# Mutational analysis of a nanobody against an EfeO-type cupredoxin-like domain

The target is a bacterial EfeO-type cupredoxin-like domain-containing protein.

Target sequence: MIRIRRLTVLLGLLVVLSAGQASASHTGLLFGASSRVVITMSEWKFSPATITLPAGESVDLVLENKGTQSHVFMVYPAPKTPYKLASDWWEYALERTYFQGMGEIIVHRRYDFVVSGTRLAEVAVEPGKTVTLTFTPGKKGRFEIGCHLPTGRGSHYAAGMKGLLIVR

Starting nanobody, numbered sequentially along the chain: QVQLQESGGGLVQAGGSLRLSCAASGIILGRDPIAWYRQTPGKQRERIAIIASMYGIEYVDSVKGRFTISRDDAKNTMYLQMNSLIPEDTAVYYCNLFAHTPVTIEKFWGRGTQVTVSS

Predicted complex (target, then binder):
């Protein structure tokens, strides 16, 4: 069951990151998060391709879709063996979500949604929209970021839409 | 309450055909991914066919060319046409929906239907 909470929508501060650099910001923090990290999505990439989050500290992870197509944000341990079928890769990513076992994560869209991390596997962001995740990363390590939406010739992932999450 | 109900299973001779149906209620199948899985005793459920979105359909090699997944939007039902059946196709077949919400994907399963292929 997904819980929906109505919260006062803060007018967002636009943090413009140049040259694909992700940085922490204390401006515009939600729900007591200690830092803000921005990642943008477009055809066919995450920018920056690598983000680093502090273990044990609450963060606002801001997902901006600056492309013309829908994109999803999925984080999971890189599989040891490549999958042949795009759908196998997508299902692996769903089942191995980084958020598994985490407590409540707040997903900020038009409304705020409070979800168990175990149920959060794929965060869709429509063209021109922004979704912010407020959570405390617990598991340290290196994790793949991927968009596994299909295309007529494969997937956004196969077109290069992948990245790296480092939690330290 | 979301429910998926499979039908069309049974006993069939090798070389024969069956058509499985999966009727959905409490949800519109829409554009969400829909799939068929099967399970033999002592093994994990395996996905054998999926309509992953409006972009495509995928099959595992063991059924490709023999099985066809489809859906009928007007009846809110998906199908698995199984041709040229072999004894190795004997399994419980499950339909599955990957239902999207604004923030998550939830899996809904049918109760399964037995398919038995005799030689």
């Amino acid at each position: 069951m997904i819980r929906i909470r109505r919260l006062t929508v803060l007018l967002g501060l636009l943090v413009v990151l140049s040259a694909g650099q992700a940085s922490a910001s204390h401006t515009g923090l939600l729900f007591g998060a200690s830092s803000r990290v921005v990642i943008t999505m477009s055809e066919w990439k995450f920018s920056p391709a690598t983000i680093t989050l502090p273990a044990g500290e609450s963060v606002d992870l801001v997902l901006e879709n600056k492309g013309t197509q829908s994109h999803v944000f999925m984080v999971y341990p890189a599989p040891k063996t490549p999958y042949k079928l795009a759908s196998d890769w997508w299902e692996y990513a769903l089942e191995r979500t980084y958020f598994q076992g985490m407590g409540e994560i707040i997903v900020h869209r038009r409304y705020d949604f409070v979800v168990s991390g175990t149920r959060l596997a794929e965060v869709a962001v429509e063209p021109g929209k922004t979704v912010t995740l407020t959570f405390t990363p617990g598991k340290k390590g290196r994790f793949e970021i991927g968009c596994h939406l299909p295309t007529g010739r494969g997937s956004h992932y196969a077109a290069g839409m992948k990245g790296l999450l480092i939690v330290r | 309450q979301v429910q998926l109900q499979e039908s069309g299973g049974g006993l069939v001779q090798a070389g024969g055909s069956l058509r499985l149906s999966c009727a959905a209620s409490g949800i519109i199948l829409g554009r969400d991914p829909i799939a068929w899985y099967r399970q033999t005793p002592g093994k994990q459920r395996e996905r054998i066919a999926i309509i992953a979105s409006m972009y495509g359909i995928e099959y595992v090699d063991s059924v490709k060319g023999r099985f066809t997944i489809s859906r009928d939007d007007a009846k809110n039902t998906m199908y698995l046409q199984m041709n040229s059946l072999i004894p190795e196709d004997t399994a419980v077949y499950y339909c599955n929906l990957f239902a999207h919400t604004p923030v998550t994907i939830e899996k809904f399963w049918g109760r399964g239907t037995q398919v038995t292929v005799s030689s």

All structures and outcomes here come from computational prediction, and none is measured in an assay.

## CDR3 at the target helix and CDR2 at P150

The first step makes the mutation F98->W in the binder's CDR3, where F98 rests against W90 and L94 on a target helix. The variant is a much poorer predicted binder than the starting design, which remains the current lead. The model finds no reliable placement for it, so no new contacts can be assigned. The larger indole ring may not fit the space that the phenyl ring occupies.

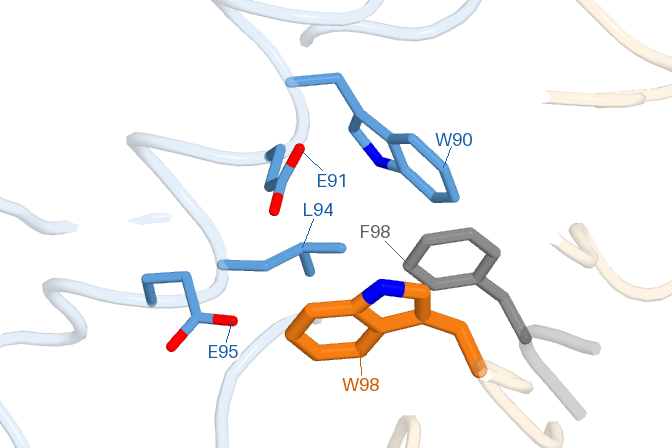
F98->W is shown with target W90, E91, L94 and E95, the old side chain in gray, the new one in orange and the target residues in blue. Throughout, dashed lines are the polar contacts of just the one model drawn; the text follows the consensus of the predictions, so the two can differ.

The next step, G56->A, falls in CDR2 at a glycine with no consistent target contact. It yields a better predicted binder, which becomes the current lead. A56 now lies against target P150, as does binder A52, while binder Y55 loses that contact. Binder E58 also gains packing and a backbone hydrogen bond with target A86. The added methyl group offers a nonpolar partner for the proline ring, and replacing glycine may also steady the loop.

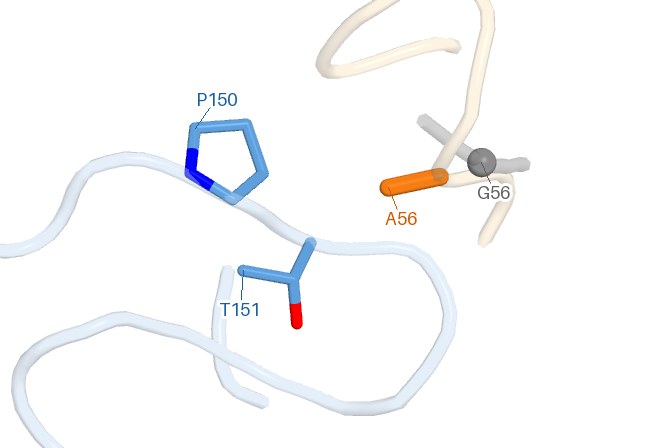
G56->A is shown near target P150 and T151.

In CDR3, I105->L alters a residue that contacts target L94 and E122. The result is a far poorer predicted binder than the current lead, with no dependable model of the complex. Leucine matches isoleucine in size and hydrophobicity but branches one carbon further from the backbone. The position therefore seems sensitive to shape, or to the backbone preference of a beta-branched residue.

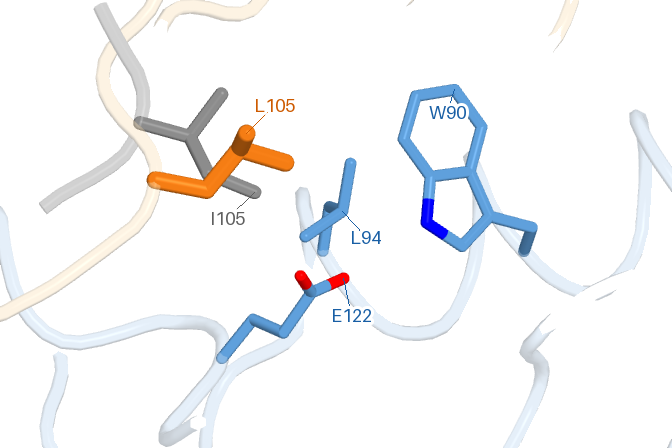
I105->L is shown with target W90, L94 and E122.

## CDR2, CDR3 and the target strands

The following step combines A52->W/V103->F. In the current lead, binder A52 touches target P150, and binder V103 sits against V107, F113 and V115 on the target's strands. This double mutant is a better predicted binder, and both mutations are carried forward.

W52 spreads across target A86, S87, W90, P150 and S155, linking the helix to the nearby loop. F103 keeps the valine's partners, reaches target L120 and forms backbone-to-backbone hydrogen bonds with target A121 and E122. Binder F98 exchanges target L94 for E91, and binder K107 adds packing against E91. Binder E58 no longer packs against target A86, and binder P102 gives up a backbone hydrogen bond to target R109. Both new rings plausibly cover surface that the smaller residues leave open, but the gain cannot be assigned to either mutation alone.

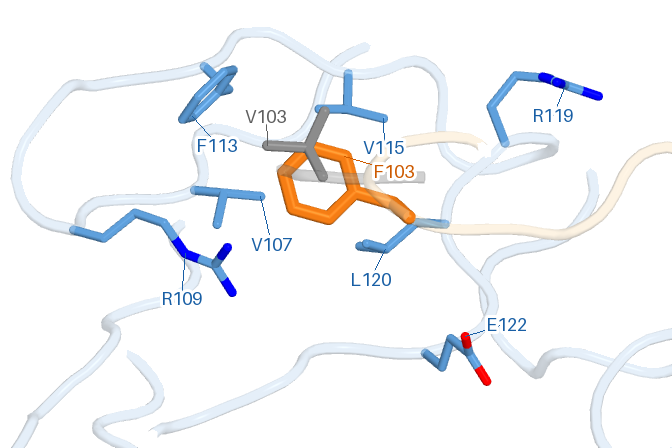
V103->F is shown with target V107, R109, F113, V115, R119, L120 and E122.

F98->Y/T104->V changes two CDR3 residues together: F98 lies against target W90 and E91, and T104 against target R119. Compared with the current lead, the variant is a much poorer predicted binder. Y98 reaches target L94 and hydrogen-bonds to E91, while V104 stays on R119. However, binder Y37 loses its own hydrogen bond to E91. Binder F103 picks up target R109 but loses V115 and the backbone bond to A121. The tyrosine hydroxyl may compete with Y37, and a poor tolerance for additions to the ring would agree with F98->W. The valine could contribute as well, since neither mutation is tested alone.

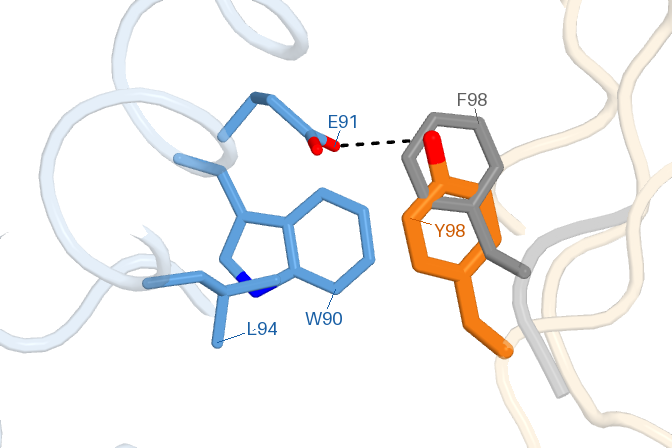
F98->Y is shown beside target W90, E91 and L94.

The step P102->R replaces a CDR3 proline that only grazes target E122. It gives a far poorer predicted binder. R102 lies against target F113, and the neighboring binder F103 gains target R109 while losing L120 and its backbone bonds to A121 and E122. The proline probably helps hold the loop in the shape that this backbone pairing requires, so it can matter despite making little contact itself.

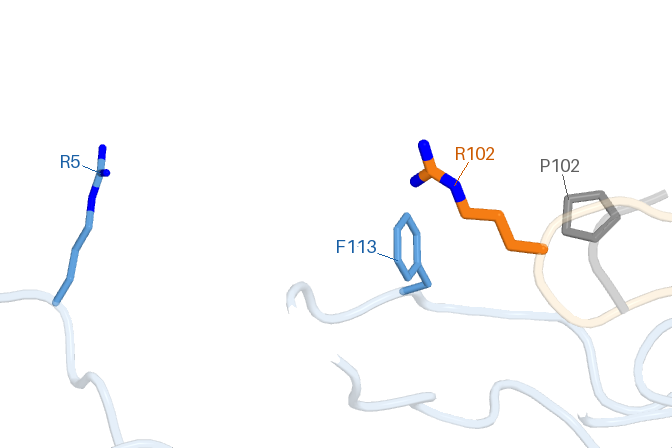
P102->R is shown with target R5 and F113.

## Around target S87 and W90

In CDR1, P33->V changes a residue that rests on target W90. This variant, too, is a much poorer predicted binder than the current lead. V33 still touches W90, and the only loss elsewhere is the packing of binder K107 against target E91. The contacts do not explain so large a drop, although proline's rigid ring may suit the face of the tryptophan or help shape CDR1.

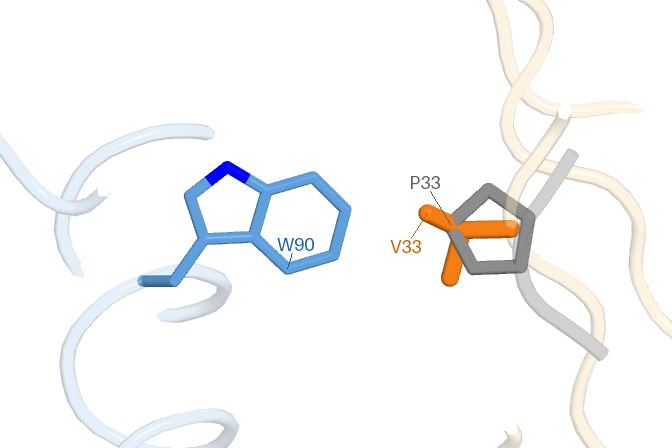
V33 and the proline it replaces in P33->V are shown against target W90.

I50->V shortens a CDR2 side chain that contacts target S87. A far poorer predicted binder results, and the model cannot position it with confidence. Valine keeps the beta branch and lacks only one carbon, which suggests that the full reach of isoleucine is needed here.

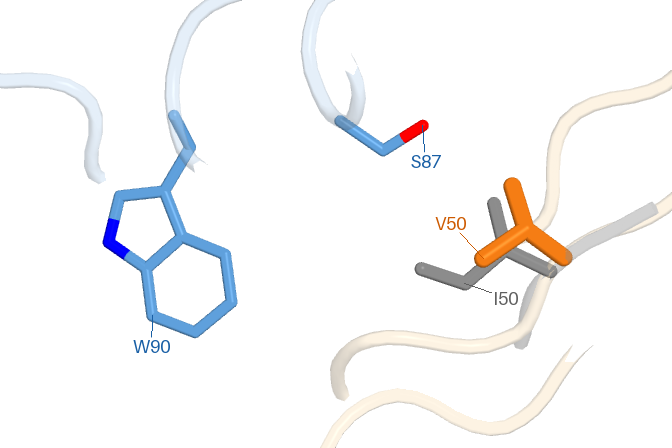
I50->V is shown with target S87 and W90.

At the same position, I50->T puts a shorter, polar side chain in place of the isoleucine that meets target S87. The variant is again a much poorer predicted binder and has no reliable bound arrangement. A hydroxyl could in principle hydrogen-bond to the serine, but it apparently does not make up for the missing nonpolar bulk.

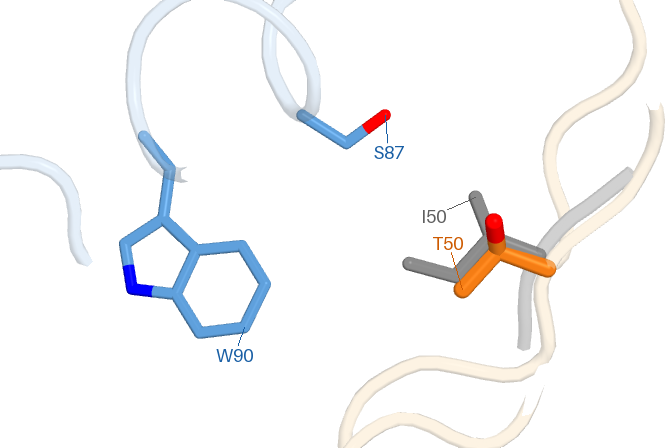
I50->T is shown near target S87 and W90, with the variant superimposed on the pose of the current lead.

The mutation E58->T acts on a CDR2 glutamate that lies against target L85 and hydrogen-bonds to the backbone of A86 and S87, as well as to the S87 side chain. The outcome is a far poorer predicted binder. T58 keeps only the hydrogen bond to the serine side chain. Binder I50 moves from target S87 to W90, and binder F103 loses target L120 and its bond to A121. The return of the F98 contact with target L94 and the P102 bond to target R109 does not compensate. Backbone NH groups at the start of a helix are good partners for a carboxylate, and threonine probably lacks both the length and the charge to cap them.

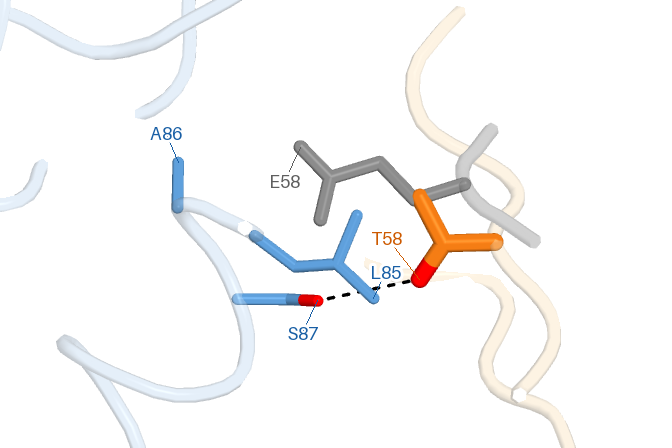
E58->T is shown with target L85, A86 and S87.

## The CDR3 tip

F103->W enlarges the binder residue that contacts target V107, F113, V115 and L120 and pairs through its backbone with A121 and E122. Relative to the current lead, this is a much poorer predicted binder. W103 loses all of those interactions and merely brushes target R119. The hydrophobic site accommodates valine and phenylalanine, but the indole appears too large or wrongly shaped for it.

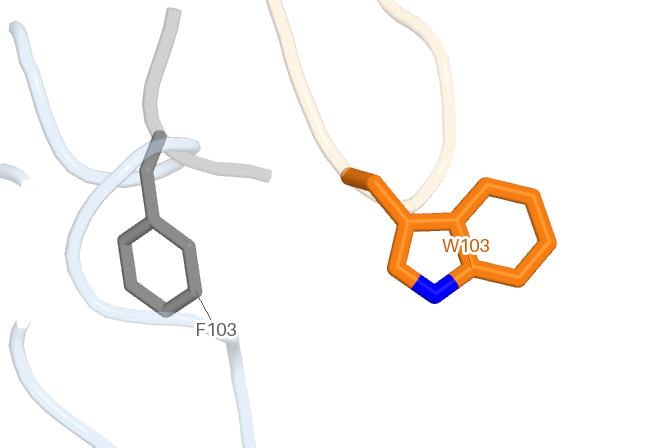
F103->W is shown with the current lead superimposed on the variant's pose, and no target residue is near enough to be drawn.

## CDR2 opposite target S87

I50->S replaces the isoleucine against target S87 with a small polar residue. Like the valine and threonine variants, it is a far poorer predicted binder with no trustworthy model of the complex. Serine removes still more of the nonpolar side chain, so the same loss of packing is the likely cause.

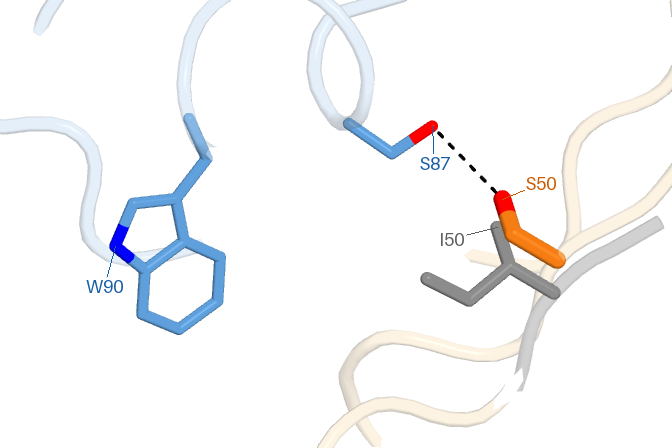
I50->S is shown next to target S87 and W90.

I50->F instead places a larger hydrophobic group at this contact with target S87. The variant is also a much poorer predicted binder. F50 touches both S87 and W90, but the binder shifts on the target. Binder A56 and E58 gain packing against target P150 and A86, respectively. In exchange, binder W52 loses target S155, binder S53 loses P150, and binder F103 loses its backbone bond to E122. Taken together, the variants at position 50 suggest a closely fitted space that smaller residues underfill and an aromatic ring overfills.

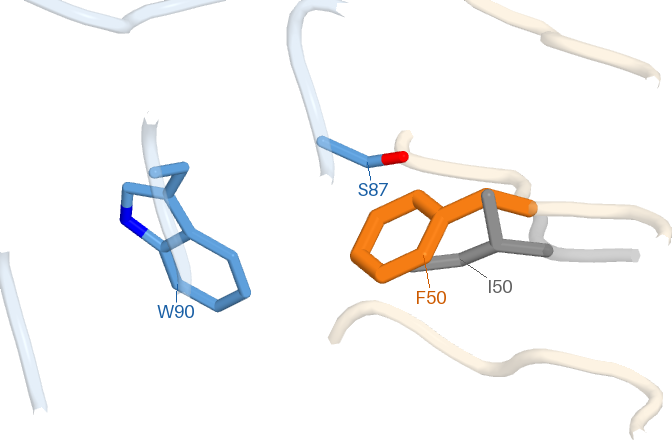
I50->F is shown with target S87 and W90.

## CDR3 at target R119

T104->Y changes the CDR3 threonine that lies against target R119. The variant is a better predicted binder and takes over as the current lead. Y104 keeps the contact with R119, while binder F98 regains target L94 and binder I105 regains target E122. An aromatic ring offers arginine a broader surface than threonine does and may allow a cation–pi interaction. The restored contacts suggest that CDR3 as a whole also sits more closely.

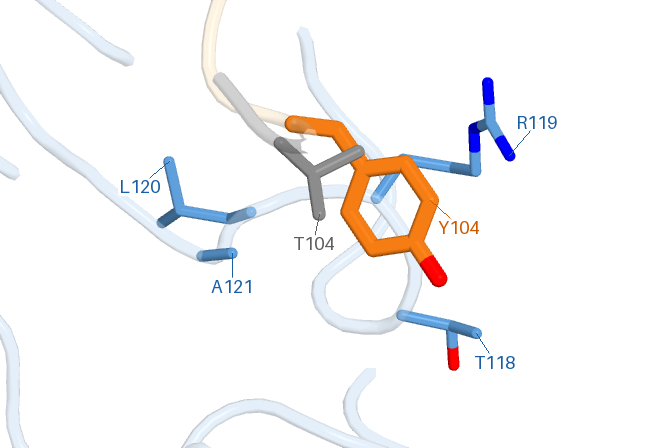
T104->Y is shown with target T118, R119, L120 and A121.

## The edges of the CDR2 contact

The step Y59->R alters a binder residue that makes only marginal contact with target L85. It produces a far poorer predicted binder than the current lead. R59 is just as marginal, and the one contact lost is between binder I105 and target E122, so the contacts leave the size of the effect unexplained. The tyrosine may support the nanobody's own fold, or a positive charge may be unfavorable near target K84.

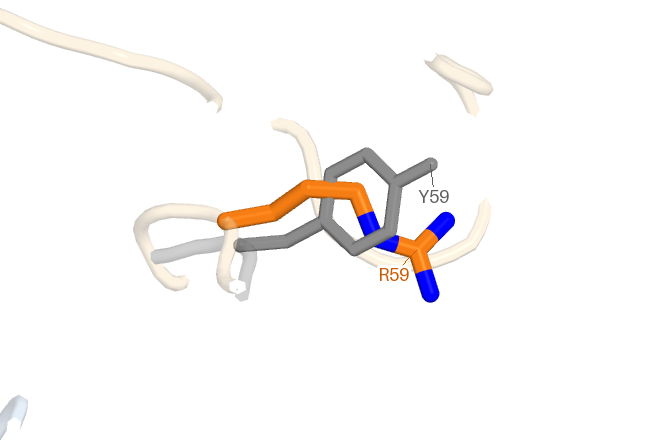
Y59->R is shown alone because no target residue lies close enough to be drawn.

S53->A removes the hydroxyl from a CDR2 serine that touches target P150. This variant is a poorer predicted binder and is not carried forward. A53 keeps the contact with P150, and binder A56 regains its own. However, binder W52 loses target S155, and binder E58 loses its hydrogen bond to the backbone of target A86. The hydroxyl may help set the loop conformation that positions those residues.

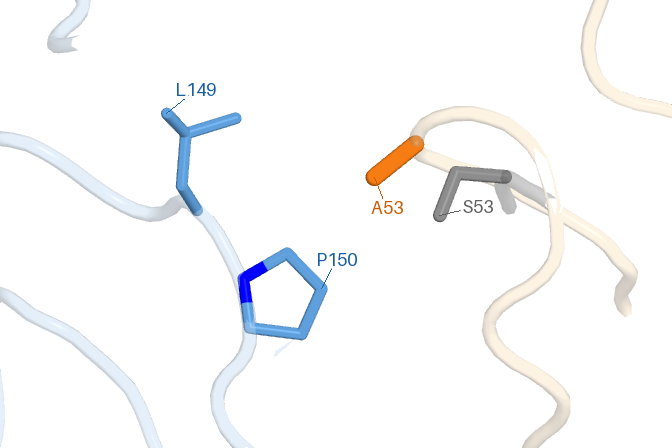
S53->A is shown with target L149 and P150, with the current lead superimposed on the variant's pose.

## The interface as a whole

The best design carries A52->W/G56->A/V103->F/T104->Y. It is a far better predicted binder than the starting nanobody, and its interface is modelled with confidence.

Final sequence: QVQLQESGGGLVQAGGSLRLSCAASGIILGRDPIAWYRQTPGKQRERIAIIWSMYAIEYVDSVKGRFTISRDDAKNTMYLQMNSLIPEDTAVYYCNLFAHTPFYIEKFWGRGTQVTVSS

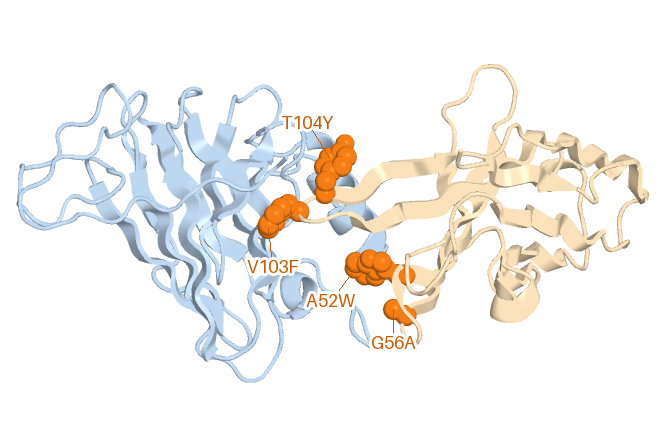
The final complex is shown with the target in pale blue, the binder in pale orange and the side chains that differ from the start as orange spheres.

The predictions favor closely fitted nonpolar residues along the target helix. Binder P33, F98 and I105 cover target W90, with the latter two also reaching L94, and binder I50 meets target S87. Binder W52 bridges the helix and target P150, in a CDR2 loop that fares better with serine at 53 and alanine at 56. On the target's strands, the favored design places F103 against V107, F113, V115 and L120, with P102 before it and Y104 on target R119. The tryptophan at 52 and phenylalanine at 103 are supported only as a pair.

Polar contacts surround this core. Binder E58 is favored as a long, acidic partner for the target backbone at A86 and S87. Binder R47 forms salt bridges with target D88 and E91, and binder K107 with E91 and E95, while binder Y37 hydrogen-bonds to E91. Binder D61 and E106 pair with target K84 and R119, respectively. Apart from E58, these residues are not varied, so their importance is inferred from the modelled contacts alone.

The predictions disfavor tryptophan at binder positions 98 and 103, smaller or aromatic residues at 50, and a short side chain at 58. They also disfavor the tested replacements of P33, Y59 and P102, although the last two hardly touch the target. Even conservative mutations such as I50->V and I105->L give much poorer predicted binders, so a matching shape appears to count for more on this target than added hydrophobic bulk.